# Fitting a minibinder to a Bacteroidales deaminase-reductase domain protein

The surface this binder covers is a patchwork of loops, helix and strand. Leucine, isoleucine, tryptophan and several tyrosines offer nonpolar surface to rest against, while asparagines, acidic side chains and exposed backbone offer polar partners. It belongs to a bacterial bifunctional deaminase-reductase C-terminal domain-containing protein from Bacteroidales.

Target sequence: MGKVQILAVLTMDGCHSSELYGKAYEDLRLDRCDIDKIGENALYHVTPDYSISMLDEWRKDNTNICYLAEATPDNSDYINGLLRMRVVDEIILYTVPFISGTGRHFFKSALPEARWTLSSQKSYSNGVYRSIYTRKETMK

Starting binder, 66 residues: SEAEENYEALMQAAERRIAELRAGRSSEAPNLEDMRRFFENQKDGWSPEQVAELKALLDEVEELEQ

Every structure and every shift in binding described here is a computational prediction, with no measurement to confirm it.

The binder meets the target with two helices and the loop between them. Helix 1 reaches target residues including Leu43, Trp58 and Asn64, and helix 2 follows the target from Glu40 to His45. Each candidate is made from, and compared with, the best design so far: the incumbent.

## The two helices and their connecting loop

The first candidate combines A9I and D34E, and computed binding goes down sharply. In helix 1, Ala9 sits against the target's Asn64 and Ile65, whereas the larger isoleucine meets Leu43. In helix 2, Asp34 hydrogen-bonds to the target's Tyr50 and His45 backbone, and glutamate, one carbon longer, keeps neither bond. Added size could be the problem at either position.

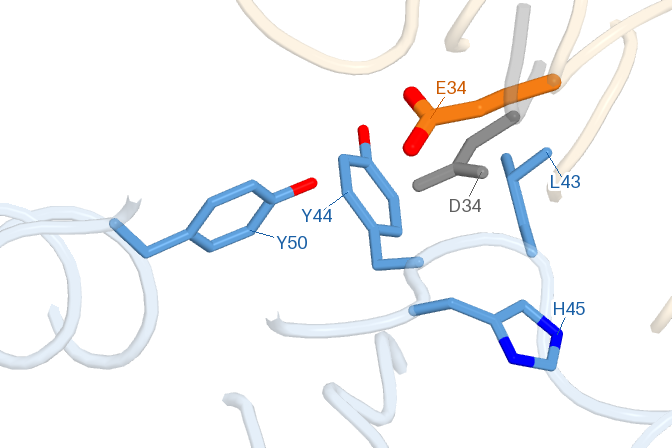
D34E beside target Leu43, Tyr44, His45 and Tyr50, with the old side chain gray, the new one orange and target residues blue. Each close-up shows one of several predicted models, with close polar atoms joined by dashes; the description keeps to bonds found in a majority of the models.

R16K with E20D scores below the incumbent. Arg16, on helix 1, lies against the target's Trp58, forms a salt bridge with Asp61 and hydrogen-bonds to Tyr67. Lysine keeps the charge but lacks arginine's flat, branched tip, and here it finds no lasting partner. Binder position 20 has no stable contact before or after, which makes R16K the likelier cause.

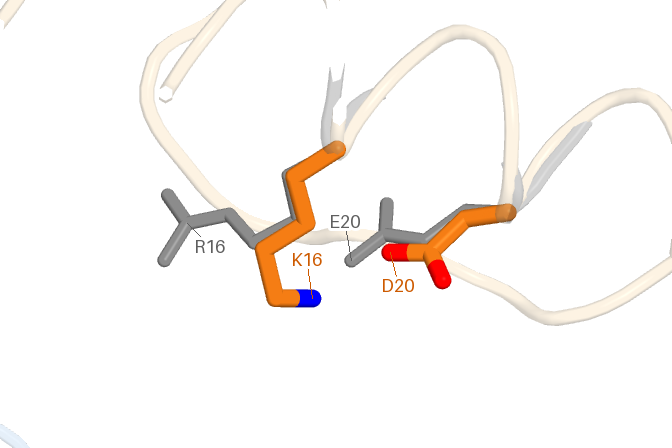
R16K and E20D, with the old binder laid onto the new pose and no target residue near enough to draw.

With E2D and A13L, both in helix 1, predicted affinity is much lower. In the incumbent, Glu2 hydrogen-bonds to the target's Asn41, and Ala13 tucks against target Leu43, Tyr44 and Ile65. Leucine may be too large for that space, but this candidate cannot be placed reliably on the target, so crowding remains a guess.

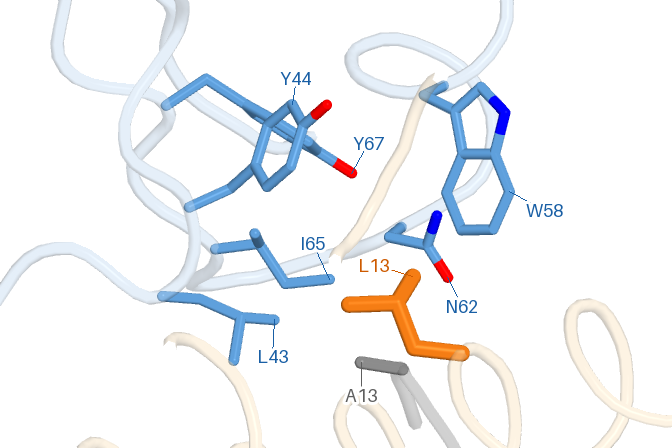
A13L among target residues including Leu43, Tyr44, Ile65 and Tyr67.

Pairing R16E with P30F takes computed binding down. Glutamate gives up all three of the arginine's contacts and only grazes the target's Asn62, and its negative charge is plausibly a poor match for target Asp61. In the binder's loop, Phe30 gains no firmer hold than the proline had.

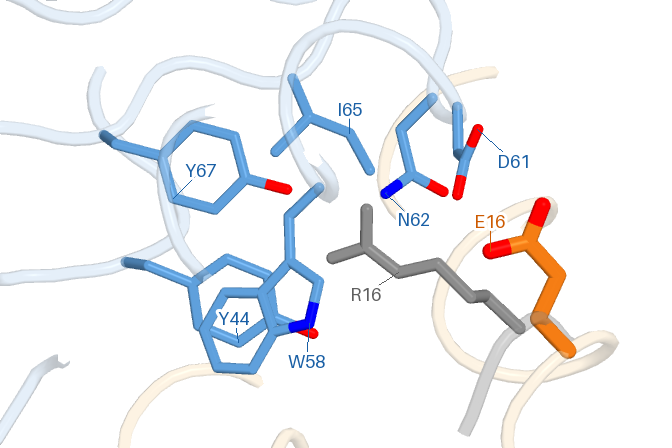
R16E with target Trp58, Asp61, Asn62 and Tyr67.

The candidate carrying R16H and A29G scores far below the incumbent. Histidine has less reach than arginine, and glycine removes the loop methyl group that rests on the target's Tyr50 while making the backbone more flexible. Either could hurt, though the modelled complex is too uncertain to show new contacts.

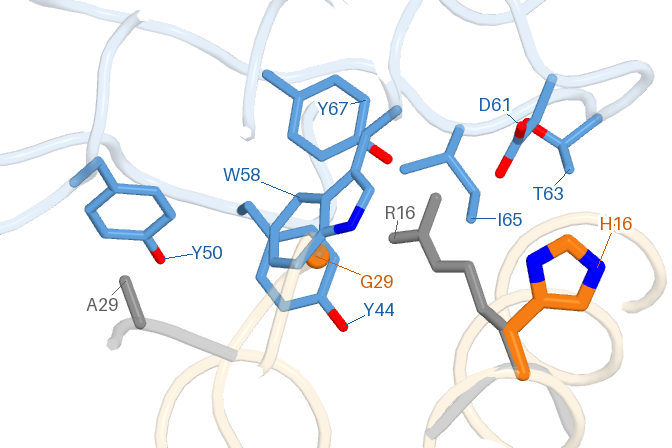
R16H and A29G laid onto the earlier design's pose, near target Tyr50, Trp58, Asp61 and Tyr67.

E20Y, tried alone, gives a much lower predicted affinity. Neither side chain at this helix 1 position engages the target consistently, so local contacts do not explain the drop. The effect may be indirect, since the binder's Glu2 and Glu8 lose their hydrogen bonds to target Asn41 and Asn64.

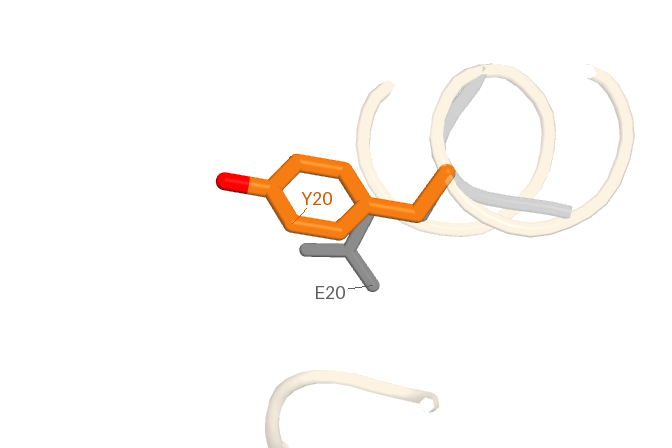
E20Y, with the old binder superimposed on the new pose and no target residue within drawing range.

With E2S, computed binding goes down. Serine appears too short to keep the glutamate's hydrogen bond to the target's Asn41. Farther along helix 1, Ala9 loses touch with target Asn64 and Ala13 with target Leu43 and Ile65, suggesting that the helix settles differently.

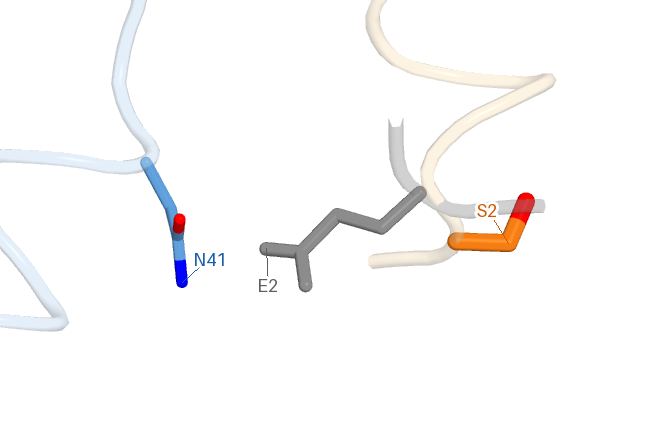
E2S beside the target's Asn41.

## Around the target's Tyr44, Tyr50 and Trp58

The next candidate, N31Y, scores above the incumbent. Asn31, early in helix 2, only brushes the target's Tyr44 and Tyr50. Tyrosine presses against both and reaches target Trp58, while the binder's Pro30 also comes to rest on Tyr50. The ring probably covers these aromatic side chains better than a small polar amide can. N31Y is carried forward.

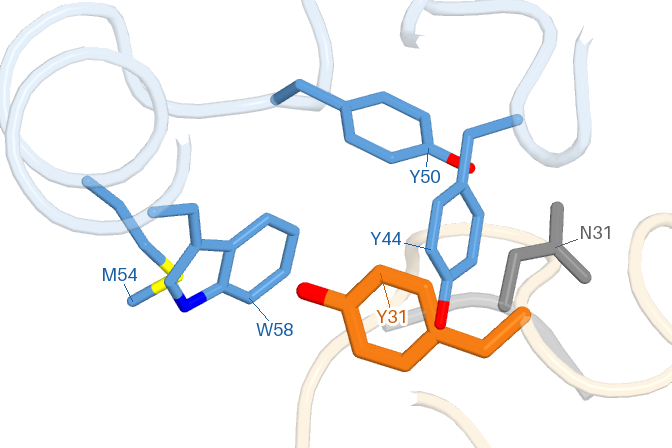
N31Y with target Tyr44, Tyr50, Met54 and Trp58.

Adding R16E and A29G to the new incumbent sends computed binding steeply down. The arginine's links to target Trp58, Asp61 and Tyr67 shrink to a glancing contact with the like-charged Asp61, and the binder's Gly29 no longer rests on target Tyr50. Both changes remove contacts, and their shares of the loss cannot be separated.

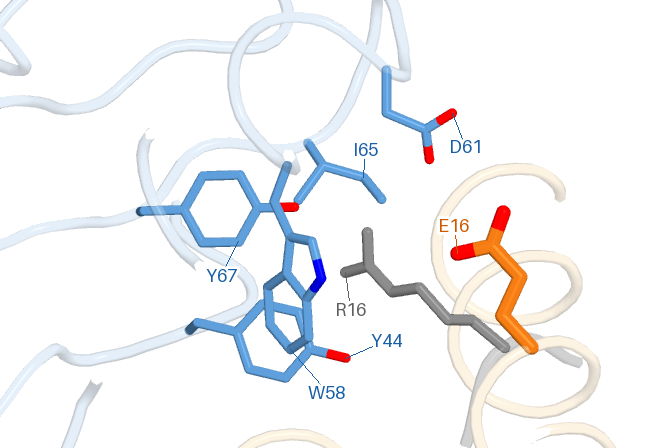
R16E amid target Tyr44, Trp58, Asp61, Ile65 and Tyr67.

For R16K with F38Y, predicted affinity is lower. This time lysine keeps the contact with target Trp58 and the salt bridge to Asp61, but lacks the hydrogen bond to Tyr67. In helix 2, Phe38 covers the target's Asn41, Ala42 and Leu43, while tyrosine covers only the latter two. Either of these conservative changes could be responsible.

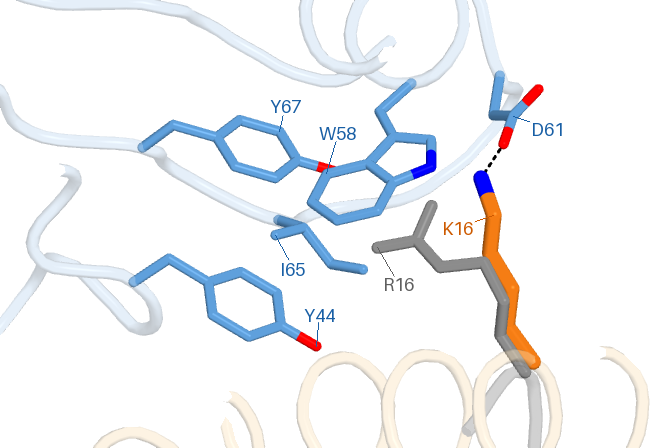
R16K with target Trp58, Asp61 and Tyr67.

## Along helix 1 and the far end of helix 2

E2R with R37L scores about level with the incumbent. The binder's Glu2, by now only faintly in contact with target Asn41, becomes an arginine that leans on it. In helix 2, leucine gives up Arg37's contact with target His45. The effects may cancel or may both be small, and neither change is kept.

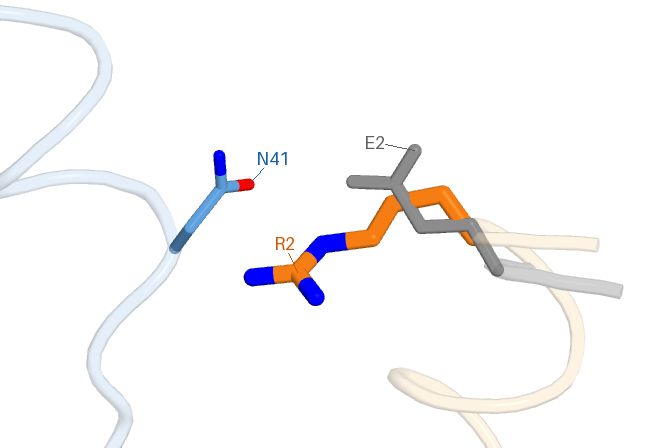
E2R next to the target's Asn41.

N41Y, a change to the binder's own Asn41, leaves computed binding essentially unchanged. Both side chains lie against the target's Glu40, and the larger ring finds no additional partner. The incumbent stays.

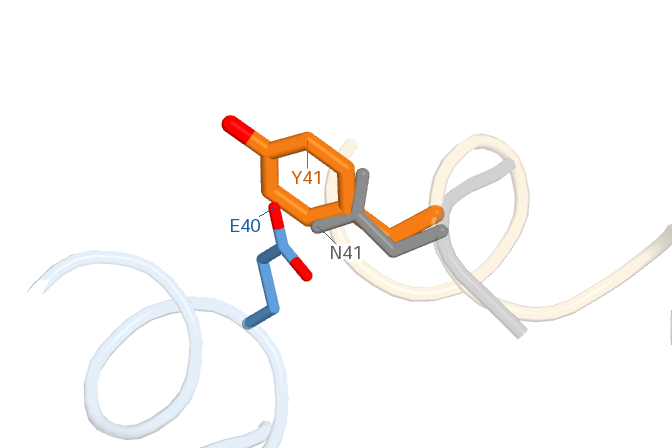
The binder's N41Y next to the target's Glu40.

Combining R16V and R37F makes predicted affinity much lower. Valine is short and has no polar tip, and the contacts with target Trp58, Asp61 and Tyr67 disappear. Phenylalanine likewise fails to take over Arg37's place against target His45. Nonpolar side chains presumably offer little when they do not meet the target.

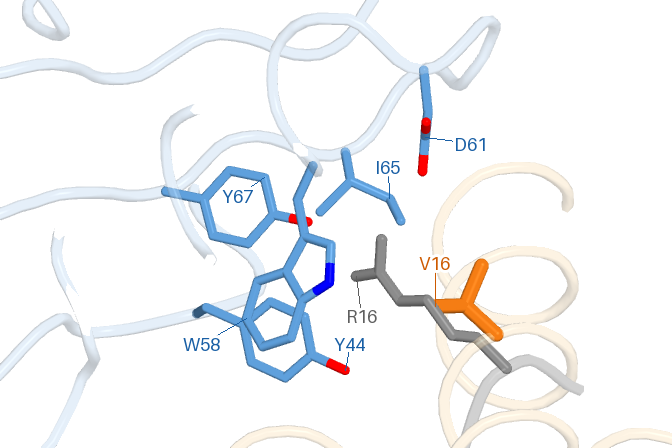
R16V among target Tyr44, Trp58, Asp61, Ile65 and Tyr67.

With E5T and E15R, computed binding goes up. In helix 1, Glu5 only skims the target's Asn64, whereas the compact threonine sits against it. Binder position 15 has no regular target contact in either form. The new packing may help, as may a less negative binder facing a site with several acidic residues, but neither change is tested alone. Both join N31Y in the incumbent.

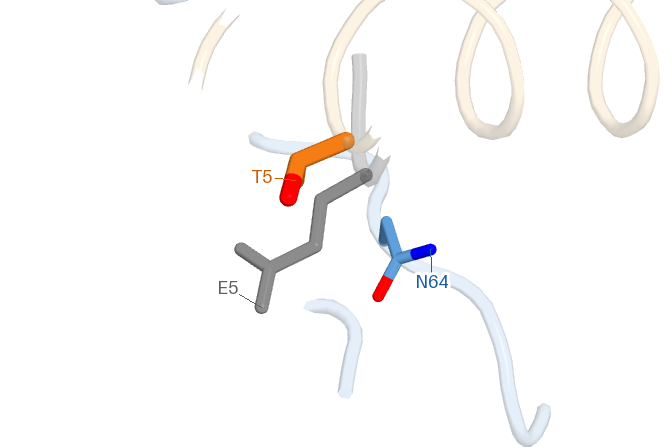
E5T beside the target's Asn64.

## The binder's loop and the aromatic patch

Y31V with M35Q scores above the incumbent. At this stage the binder's Tyr31 touches target Tyr44, Tyr50, Met54 and Trp58, and valine keeps only the two tyrosines. Gln35 preserves methionine's packing against target Tyr44 and adds a hydrogen bond to it, a pairing that suits tyrosine's mix of ring and polar groups.

Nearby, the binder's Pro30 backbone gains a hydrogen bond to target Tyr50, and its Asp34 gains one to the target's His45 backbone, although helix 1 loses bonds to target Asn41 and Asn64. Perhaps nonpolar contact with the two tyrosines is enough at position 31, and the pair seats the loop and helix 2 better. Both changes are carried forward.

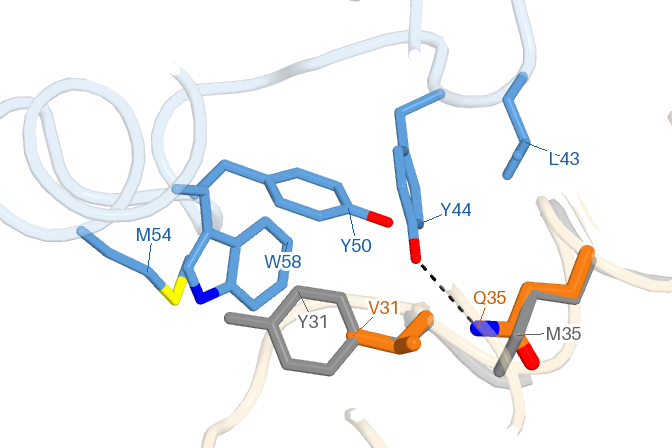
Y31V and M35Q with target Leu43, Tyr44, Tyr50, Met54 and Trp58.

R16N with E28N leaves predicted affinity about the same. The binder's Asn16 trades the arginine's contacts for a hydrogen bond to target Asn62, which the binder's Gln12 now touches too. In the loop, E28N removes a negative charge close to target Asp49. These adjustments may offset the loss of arginine, which is evidently replaceable in this setting. The incumbent is retained.

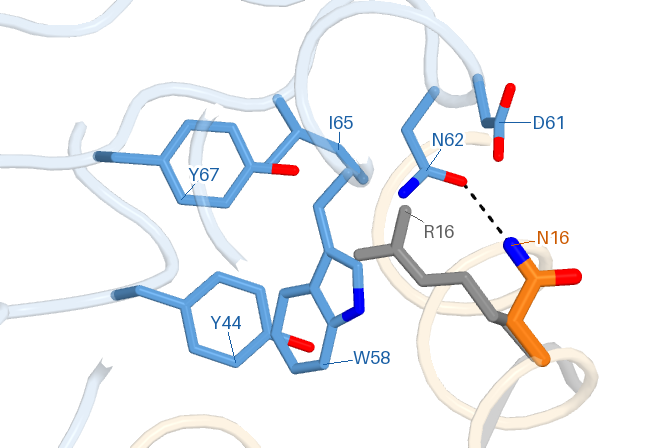
R16N with target Trp58, Asp61, Asn62 and Tyr67.

E28N by itself also scores roughly even with the incumbent and is not kept. Asparagine makes only slight contact with target Asp49, and the binder's Arg16 adds a hydrogen bond to the backbone of target Trp58. The like charges apparently cost little, so the Asn62 contacts are the more plausible compensation in the previous candidate.

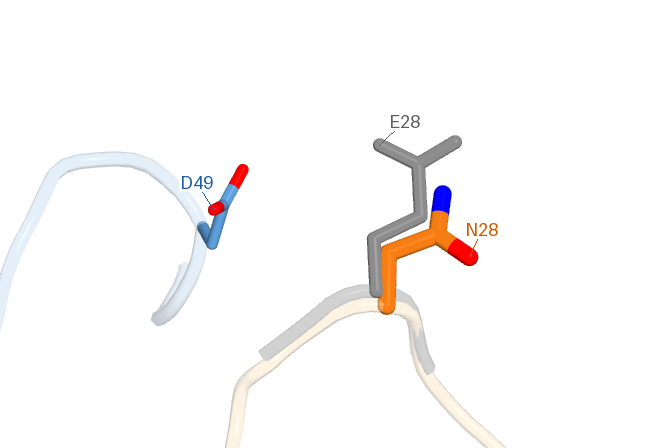
E28N beside the target's Asp49.

## The interface as a whole

The best design carries E5T, E15R, N31V and M35Q relative to the start. Its predicted affinity is much higher than the starting binder's, and its interface is modelled with confidence.

Final sequence: SEAETNYEALMQAARRRIAELRAGRSSEAPVLEDQRRFFENQKDGWSPEQVAELKALLDEVEELEQ

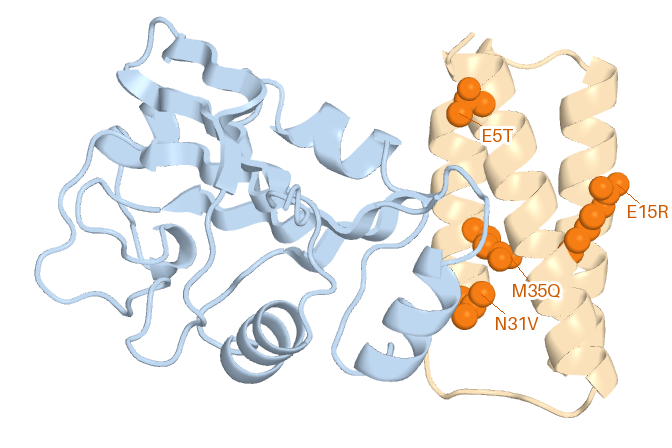
The final complex, with the target pale blue, the binder pale orange and side chains that differ from the start as orange spheres.

The predictions favor a binder that covers the target's Leu43, Tyr44 and Tyr50 closely and supplies hydrogen bonds around them. On helix 2, that means a side chain at position 31 that packs against both tyrosines, with Val31 plus Gln35 the best combination tried. Asp34 bonds to target Tyr50 and the His45 backbone, Phe38 covers the target from Asn41 to Leu43, and the binder's loop rests Ala29 and Pro30 on Tyr50.

On helix 1, the predictions favor keeping alanine at positions 9 and 13 and pairing Thr5 with Arg15. Position 16 does best with a polar side chain that finds hydrogen-bond partners. Arginine links target Trp58, Asp61 and Tyr67, and among the replacements only the asparagine candidate holds level.

The changes to avoid, by these predictions, are acidic or small nonpolar residues at binder position 16, added bulk at 9 or 13, a longer acid at 34 and glycine at 29, though all of these warnings come from paired changes. Serine at 2 and tyrosine at 20 each lower computed binding alone. Among the added aromatic rings, the only predicted gain comes from one that lands on the target's own aromatic patch.